# Tuning a nanobody against a bacterial oxidoreductase

The surface this nanobody covers is a patch of β-strands with helix alongside, on a bacterial oxidoreductase (possibly just one domain of it). It offers exposed backbone, small hydrophobic side chains and charges of both signs.

Target: MSNIQDKVVIITGASSGIGEATAKELASKGAKLVLAARREDRLQKLQAKIEKSGGKAVYKVTLRLSRGRIT

Starting nanobody: QVQLQESGGGLVMTGGSLRLSCAVSGRTSSIHSVAWFRQAPGKEREFVSGMLWAIDLPYSADSVKDRFTISRDKTKNTVYLQMNSLKPEDTAVYYCAAQSASRRRMTTDPDDFDYWGQGTQVTVSS

Predicted starting complex, target first:
Amino acid sequence: MSNIQDKVVIITGASSGIGEATAKELASKGAKLVLAARREDRLQKLQAKIEKSGGKAVYKVTLRLSRGRIT
Amino acid sequence: QVQLQESGGGLVMTGGSLRLSCAVSGRTSSIHSVAWFRQAPGKEREFVSGMLWAIDLPYSADSVKDRFTISRDKTKNTVYLQMNSLKPEDTAVYYCAAQSASRRRMTTDPDDFDYWGQGTQVTVSS
């Protein structure tokens, strides 16, 4: 039967309040996390909190794609 | 404080295979990730494949993900790059690089890697 222990889970919007709460809950259940959001400073803080509690996480800074103007 | 030593490079025919090794020594508890980069003459270093140690997750550039596989032997502190279906455009110096554990960032930017090996030449002939 599946559970989330040692499963890799990608959390987009991880720096949001809901994203952060989801990340902490999944980490407490043994998931390995990739925390994705735009704000590196908030991602670093969340990753550190998860590791301090014994969880496993890395983060990825997601860049906003912008279409340039054609001249 | 951390040393990386590549091996396994050489000359191979198109369609052939090579396995590169990166032996990691020193303060290995300070390592977050190990990745392979490559540099062809006249080009910038480009990310090939990486291993995130904290979660044991491989990740690869789209251009190689179907042909190259990164793996880790935790008992030897060694990271491998299995390169299959090699093409002449894979010819490059291949570098092993490591990111320190003070940052748990998943990244392909060579500027985010603190330690570098000397490189091993891979030459793919037609």
């Amino acid at each position: 039967m599946s559970n989330i222990q040692d499963k890799v889970v990608i959390i987009t919007g991880a720096s949001s309040g809901i994203g952060e709460a989801t990340a902490k809950e999944l980490a407490s259940k043994g998931a390995k996390l990739v925390l994705a959001a735009r704000r590196e400073d908030r991602l670093q803080k969340l990753q550190a909190k998860i590791e301090k509690s014994g969880g496993k996480a890395v983060y990825k800074v997601t860049l906003r794609l912008s279409r340039g103007r054609i001249t | 404080q951390v040393q990386l030593q590549e091996s396994g490079g050489g000359l191979v025919m198109t369609g052939g295979s090579l396995r590169l090794s990166c032996a990691v020594s020193g303060r290995t508890s300070s390592i977050h990730s190990v990745a392979w980069f490559r540099q062809a003459p006249g080009k910038e270093r480009e990310f090939v494949s990486g291993m995130l140690w904290a979660i044991d997750l491989p990740y690869s550039a789209d251009s190689v993900k179907d042909r190259f596989t990164i793996s880790r032997d935790k008992t030897k502190n060694t990271v491998y790059l299995q390169m299959n279906s090699l093409k002449p455009e894979d010819t490059a110096v291949y570098y092993c690089a490591a990111q320190s554990a003070s940052r748990r960032r998943m990244t392909t930017d060579p500027d985010d890697f603190d330690y570098w090996g000397q490189g091993t030449q891979v030459t793919v002939s037609s």

All structures and binding effects here are computed, not measured. Numbering is sequential along each chain, not Kabat or IMGT. Each mutant is built on and compared with the incumbent, the best design so far.

## 1. R104M and R105W

In CDR3, Arg104 forms a salt bridge with target Glu51, packs on Gln47 and hydrogen-bonds backbone to backbone with Tyr59. Binder Arg105 pairs with target Glu40 and rests on Tyr59. With R104M and R105W in place, predicted binding falls steeply. No reliable pose emerges, probably because both glutamates lose their positive partners.

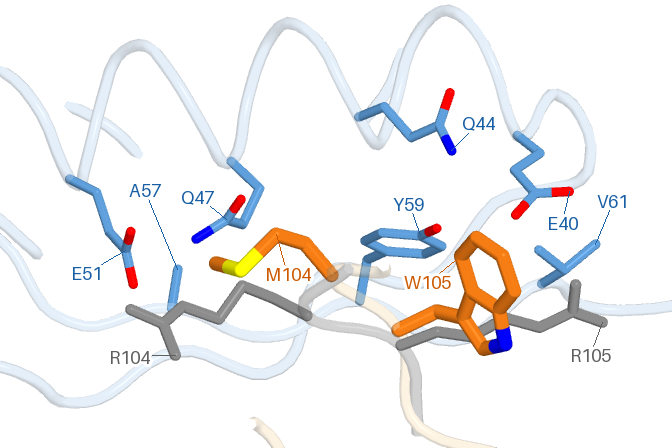
R104M and R105W overlaid on the earlier pose near target Glu40 and Glu51, with old side chains gray, new ones orange and target residues blue. Only one of the repeated predictions is pictured each time, with dashes for its possible hydrogen bonds; the discussion ignores those that don't recur across predictions.

## 2. D56A and L57F

In CDR2, Asp56 grazes target Lys32, and Leu57 packs on target Val8. The mutant's modelled grip loosens drastically, leaving its placement uncertain. Either losing an acid near the lysine or adding a bulky ring could be responsible.

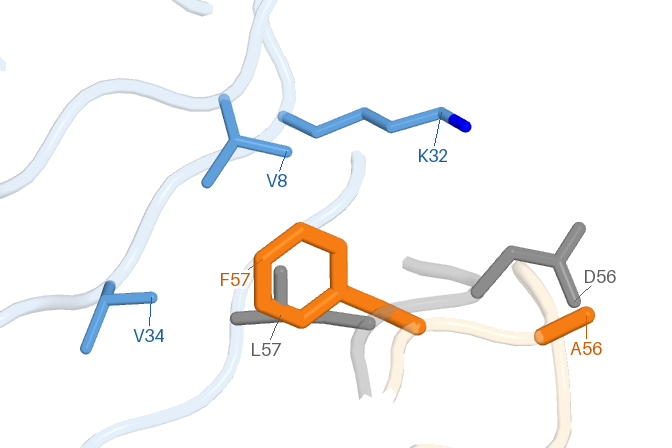
D56A and L57F overlaid on the earlier pose, by target Val8, Lys32 and Val34.

## 3. L57K and R104M

These replace the leucine on target Val8 and the arginine paired with target Glu51. The computed verdict is a heavy loss, without a dependable pose. Lysine likely suits a hydrophobic spot poorly, and methionine cannot form a salt bridge.

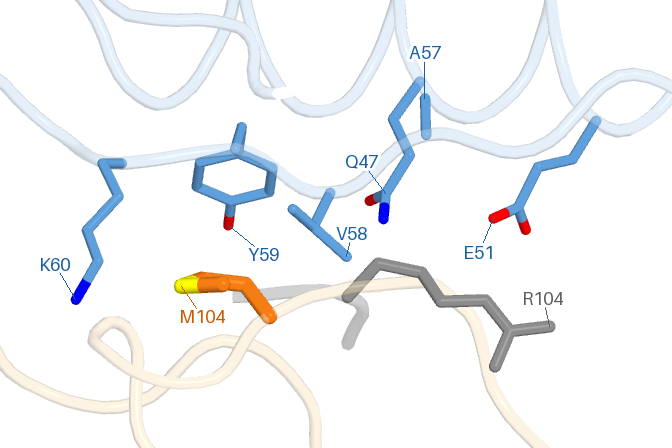
R104M near target Gln47, Glu51 and Tyr59.

## 4. A54Y and R104K

Binder Ala54 only brushes target Lys56 and Val58, while Arg104 holds target Gln47, Glu51 and Tyr59. With both mutations, the binder is predicted to outperform the incumbent, and it takes over.

Tyr54 hydrogen-bonds to target Glu51 and packs against it, Lys56, Ala57 and Val58. Lys104 keeps the arginine's contacts and adds target Val58, while binder Asp56 gains a salt bridge to target Lys32. Covering more surface while preserving the charge plausibly helps, though neither mutation is tested alone.

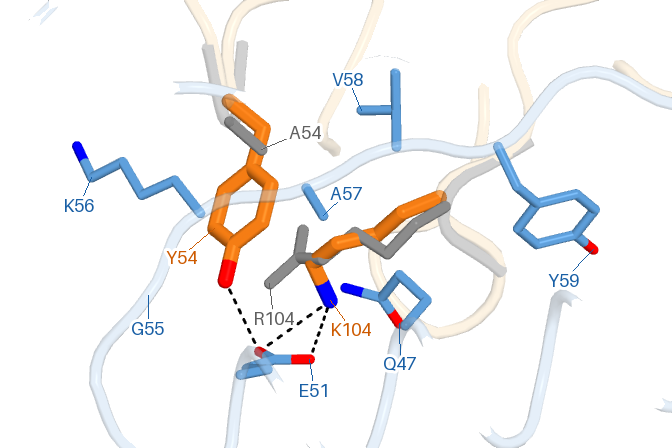
A54Y and R104K near target Glu51, Lys56 and Val58.

## 5. I55L and M106I

Binder Ile55 packs on target Lys32, Lys56 and Val58, with a backbone hydrogen bond to Lys32. Binder Met106 lies on target Lys60 and pairs with the Tyr59 backbone. Edited this way, the nanobody is expected to bind far less strongly, and it finds no convincing pose. Both swaps stay hydrophobic but change the branching, so shape may matter.

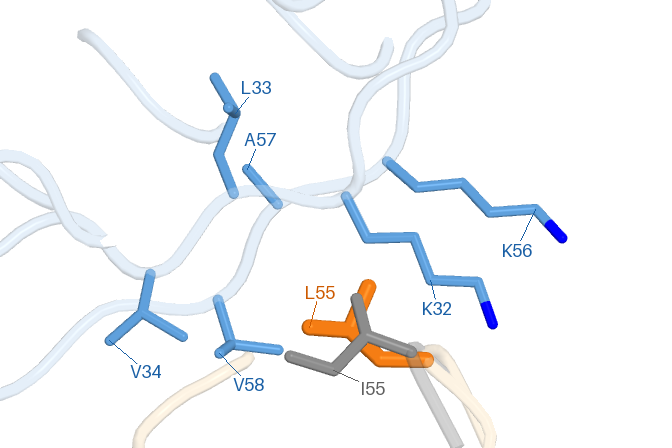
I55L near target Lys32, Lys56 and Val58.

## 6. H32F and K104R

His32, in CDR1, skims target Val58, and Lys104 touches that valine while bridging to target Glu51. On the prediction, this pair seems to hurt binding.

Phe32 packs on target Val58. Arg104 keeps the salt bridge but leaves the valine, and binder Tyr54 and Ile55 lose target Ala57 and Lys56, respectively. The new ring may gain its contact at its neighbours' expense.

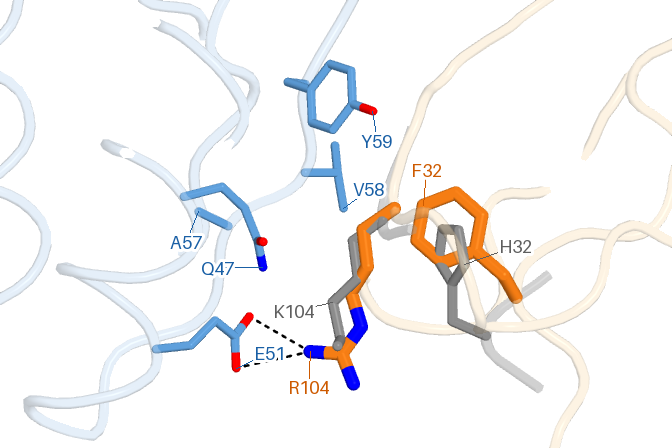
H32F and K104R near target Glu51, Val58 and Tyr59.

## 7. D56E and K104H

Both positions carry salt bridges: Asp56 to target Lys32, and Lys104 to target Glu51. With D56E and K104H, computed binding drops sharply and the pose becomes unreliable. Histidine is shorter than lysine and mostly uncharged, so it probably serves Glu51 poorly. The longer acid could contribute too.

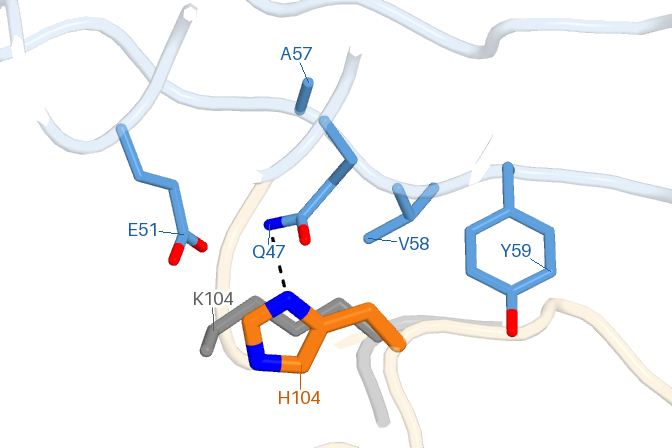
K104H near target Gln47, Glu51 and Tyr59.

## 8. L52M and R105Q

Binder Leu52 now sits just within reach of target Val58. Binder Arg105 pairs with target Glu40 and packs on Tyr59 and Val61. The predicted hold weakens greatly, with no settled pose. Glutamine can hydrogen-bond but lacks a charge, making the Glu40 pairing the likelier casualty.

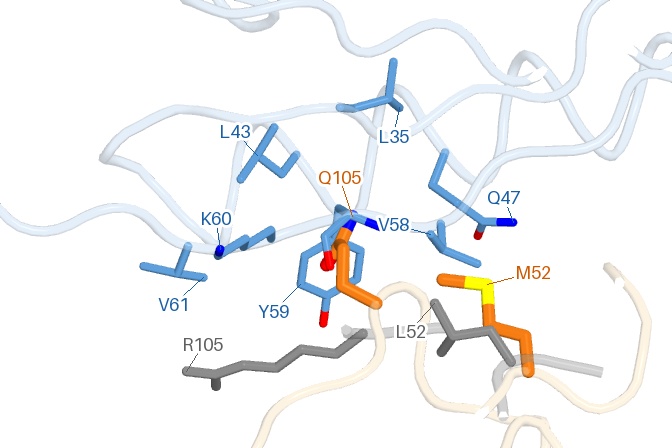
L52M and R105Q overlaid on the earlier pose, by target Val58, Tyr59 and Val61.

## 9. I55D and R103N

Binder Ile55 lies across target Lys32, Lys56 and Val58, whereas Arg103 hardly reaches target Tyr59. The modelled result is a large loss, and no trustworthy complex forms. Aspartate might look attractive between lysines, but isoleucine probably uses their greasy stems and the valine, which an acid would cover poorly.

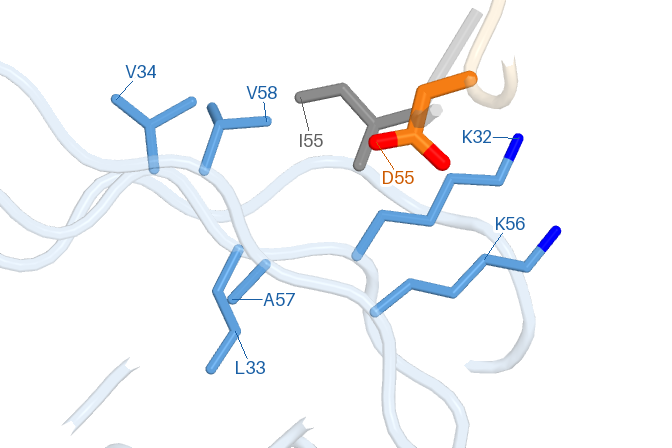
I55D overlaid on the earlier pose, by target Lys32, Lys56 and Val58.

## 10. K104R and R105K

Binder Lys104 pairs with target Glu51, and Arg105 with target Glu40. With the two swapped, the binder is predicted to beat the incumbent, and both mutations carry forward.

Both salt bridges survive, and Arg104 retains target Gln47, Val58 and the Tyr59 backbone bond. Lys105 stays on target Tyr59 but leaves Val61. Binder His32 now packs on target Val58, while Tyr54 loses its hydrogen bond to target Glu51. These contacts don't clearly explain the gain. K104R also appears in mutant 6, so its partner mutation seems to matter.

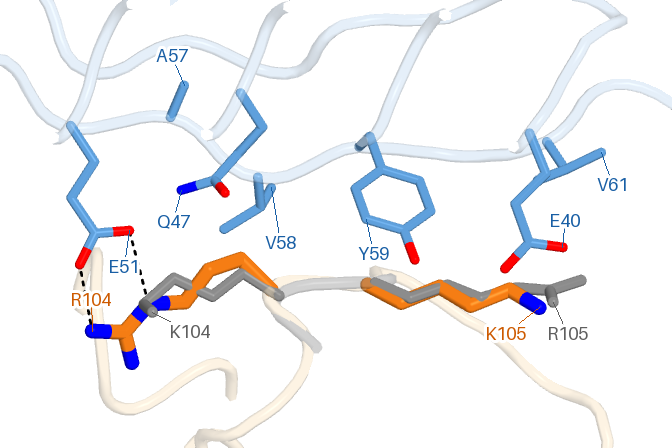
K104R and R105K near target Glu40, Glu51 and Tyr59.

## 11. Y54I and R104I

Binder Tyr54 now packs on target Lys56, and Arg104 bridges to target Glu51. This mutant should, by the prediction, bind much more weakly, and its position is unresolved. Isoleucine at 104 removes the charge, and its β-branch may also disturb the backbone pairing.

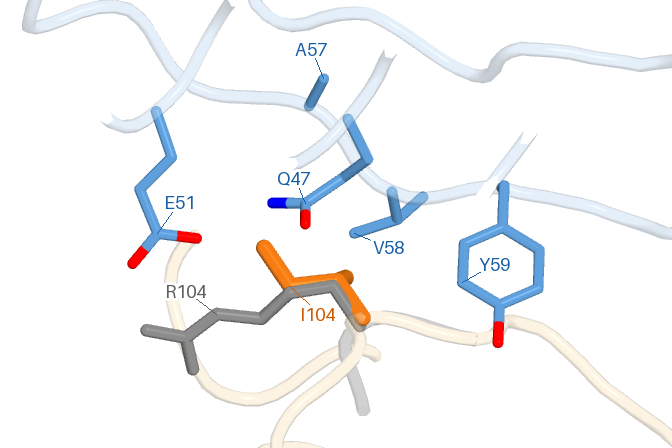
R104I overlaid on the earlier pose, by target Gln47, Glu51 and Tyr59.

## 12. L52V and T107S

Binder Leu52 lightly touches target Val58, and Thr107 has no consistent target contact. The computed effect looks harmful to binding.

The new residues are similarly peripheral, but binder Arg104 loses target Val58 and Met106 loses target Lys60. Trimming these side chains may leave CDR3 less well supported.

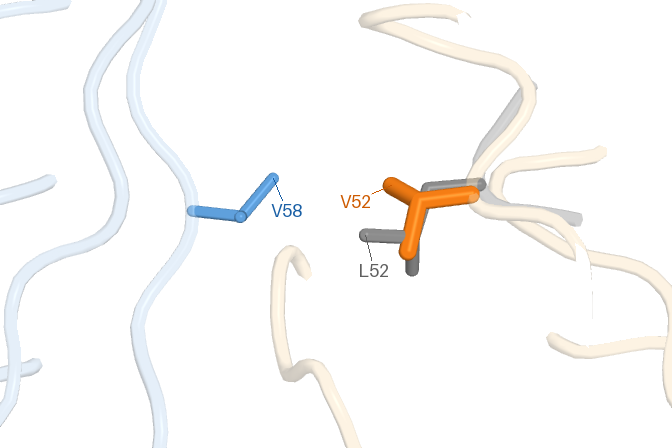
L52V beside target Val58.

## 13. L52P and R104Y

Binder Leu52 borders target Val58, while Arg104 engages target Gln47, Glu51, Val58 and Tyr59. With these mutations, modelled binding plunges and no credible pose remains. Tyrosine cannot replace the charge, and proline may distort CDR2.

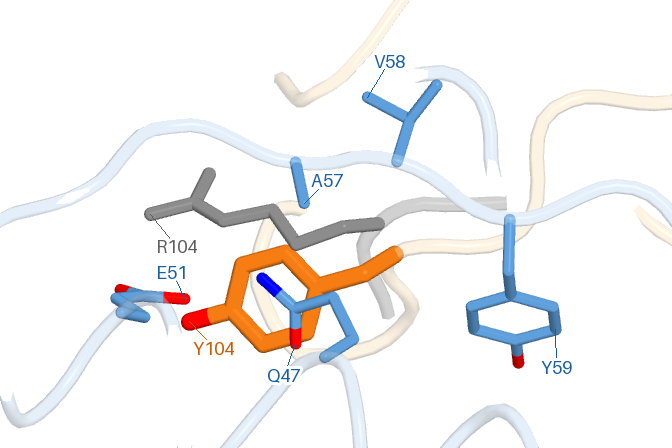
R104Y overlaid on the earlier pose, by target Gln47, Glu51 and Tyr59.

## 14. I55V and D56I

Binder Ile55 packs on target Lys32 and Val58 and bonds to Lys32 through the backbone. Binder Asp56 just grazes that lysine. The predicted grip slackens severely, with no clear placement. Valine may reach less far across the patch, while isoleucine removes an acid beside a positive charge.

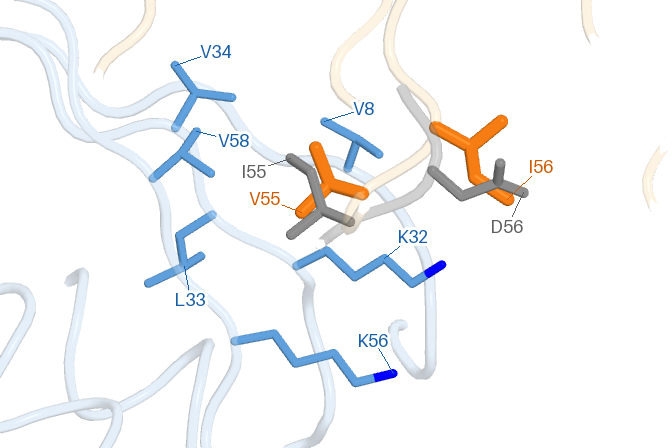
I55V and D56I near target Val8, Lys32 and Val58.

## 15. I55D and R104W

These change the isoleucine on target Lys32 and Val58 and the arginine facing target Glu51. The computed verdict is a major loss, with no reliable complex. A charge lands on hydrophobic surface and an uncharged ring beside an acid, and either mismatch might suffice.

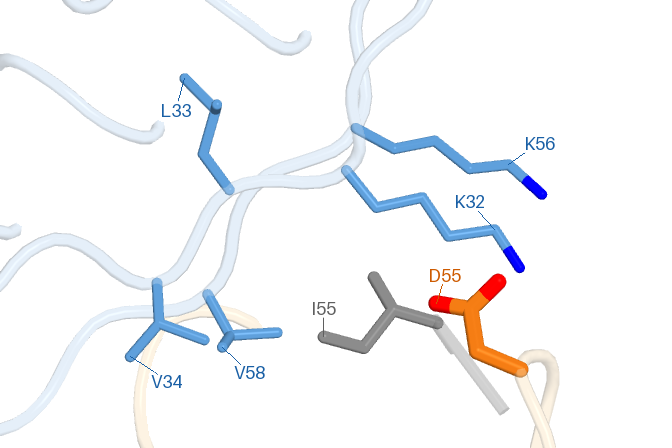
I55D overlaid on the earlier pose, by target Lys32, Lys56 and Val58.

## 16. H32N and W53L

Binder His32 packs on target Val58, and Trp53 makes no lasting target contact. The mutant is predicted to outdo the incumbent and replaces it.

Asn32 only brushes the valine, and Leu53 stays off the target. However, binder Leu52 now packs on target Val58, and Met106 adds target Val34. The benefit looks indirect: smaller side chains may let the loops settle closer.

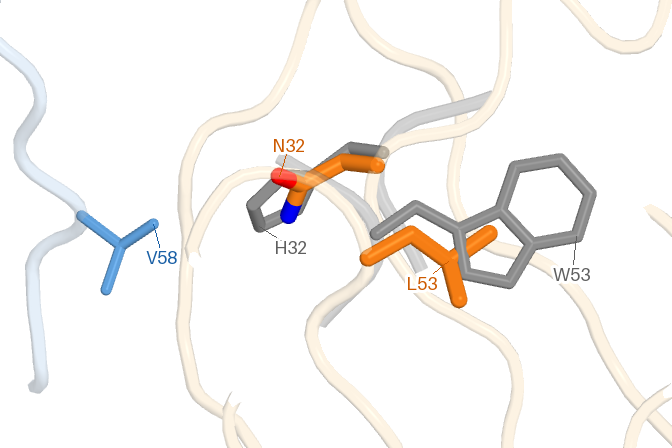
H32N and W53L with target Val58.

## 17. Y54H and K105G

Binder Tyr54 rests on target Lys56, and Lys105 pairs with target Glu40 while packing on Tyr59. So edited, the nanobody is expected to bind far less tightly, and its pose is uncertain. Glycine removes both side-chain contacts and makes the loop more flexible, so it is the stronger suspect.

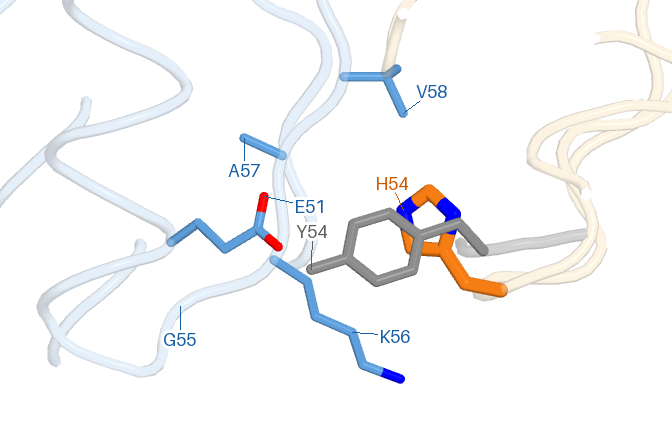
Y54H overlaid on the earlier pose, by target Glu51, Lys56 and Val58.

## 18. N32Q and M106Y

Binder Asn32 skims target Val58. Binder Met106 packs on target Val34 and Lys60 and pairs with the Tyr59 backbone. The prediction suggests serious harm to binding, and gives no dependable pose. A rigid ring may not fit where flexible methionine does, though glutamine could share the blame.

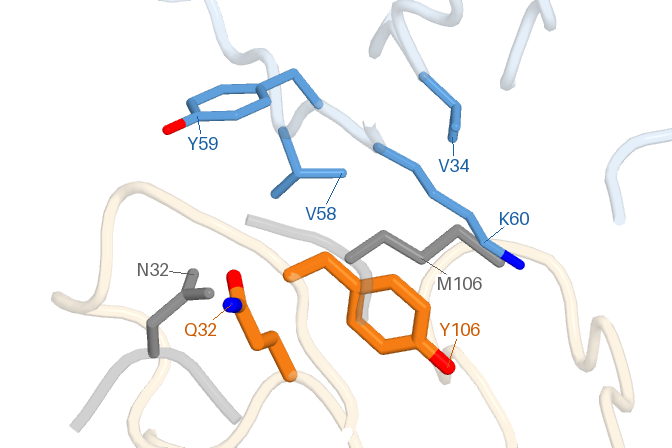
N32Q and M106Y near target Val34, Val58 and Lys60.

## 19. L52F and L57F

Binder Leu52 packs on target Val58, and Leu57 on target Val8. With both turned to phenylalanine, predicted binding falls.

Phe52 keeps target Val58, and Phe57 spreads over target Val8, Ile10 and Val34. Binder Tyr54 gains packing on target Val58, and Arg104 on target Tyr59. The added contacts don't explain the loss. Since L57F is compatible with a pose here, D56A becomes more suspect in mutant 2, although the backgrounds differ.

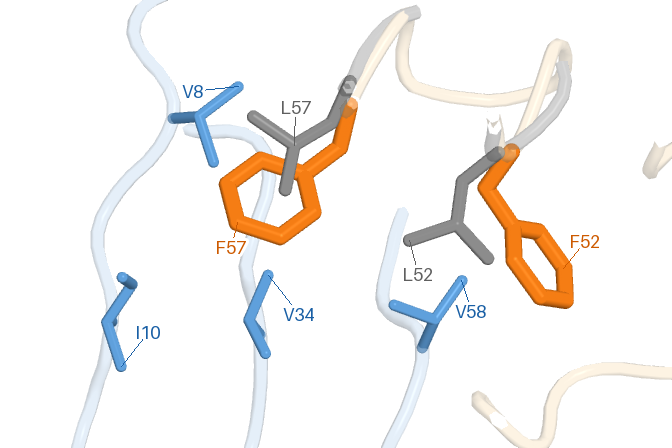
L52F and L57F near target Val8, Ile10, Val34 and Val58.

## The overall best design

Mutant 16 comes out on top, carrying H32N, W53L, A54Y and R105K, with position 104 back at arginine. It is predicted to bind far better than the start, with moderate confidence in the modelled interface.

Final nanobody: QVQLQESGGGLVMTGGSLRLSCAVSGRTSSINSVAWFRQAPGKEREFVSGMLLYIDLPYSADSVKDRFTISRDKTKNTVYLQMNSLKPEDTAVYYCAAQSASRRKMTTDPDDFDYWGQGTQVTVSS

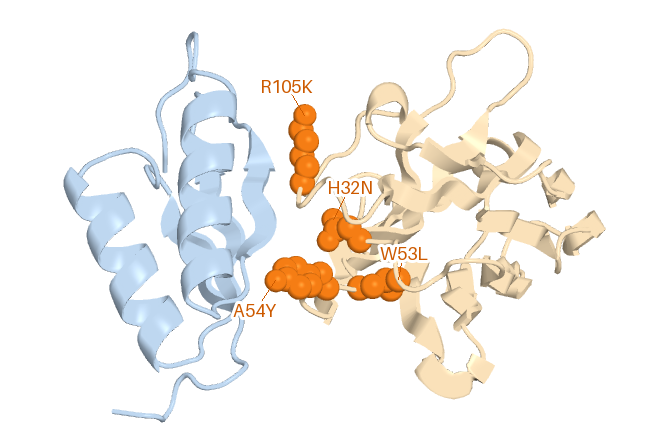
The final complex, with the target pale blue, the binder pale orange and side chains that differ from the start as orange spheres.

## What this target wants

The predictions favor positive side chains at binder 104 and 105, facing target Glu51 and Glu40. Arginine followed by lysine fares best, and every mutant lacking either charge does far worse. They also favor keeping the backbones of 104 and 106 paired with target Tyr59, with flexible Met106 over target Val34 and Lys60.

In CDR2, they favor hydrophobic packing: Leu52 on target Val58, Tyr54 on target Lys56, Ile55 across target Lys32 and Val58, and Leu57 on target Val8. Asp56 seems worth keeping near target Lys32, and the smaller Asn32 and Leu53 do well together in the binder.

Avoid neutralizing 104 or 105, putting charges at 55 or 57, or adding aromatic bulk at 32, 52, 57 or 106 just to gain contact. Mutations always come in pairs here, so each single-position preference is an inference.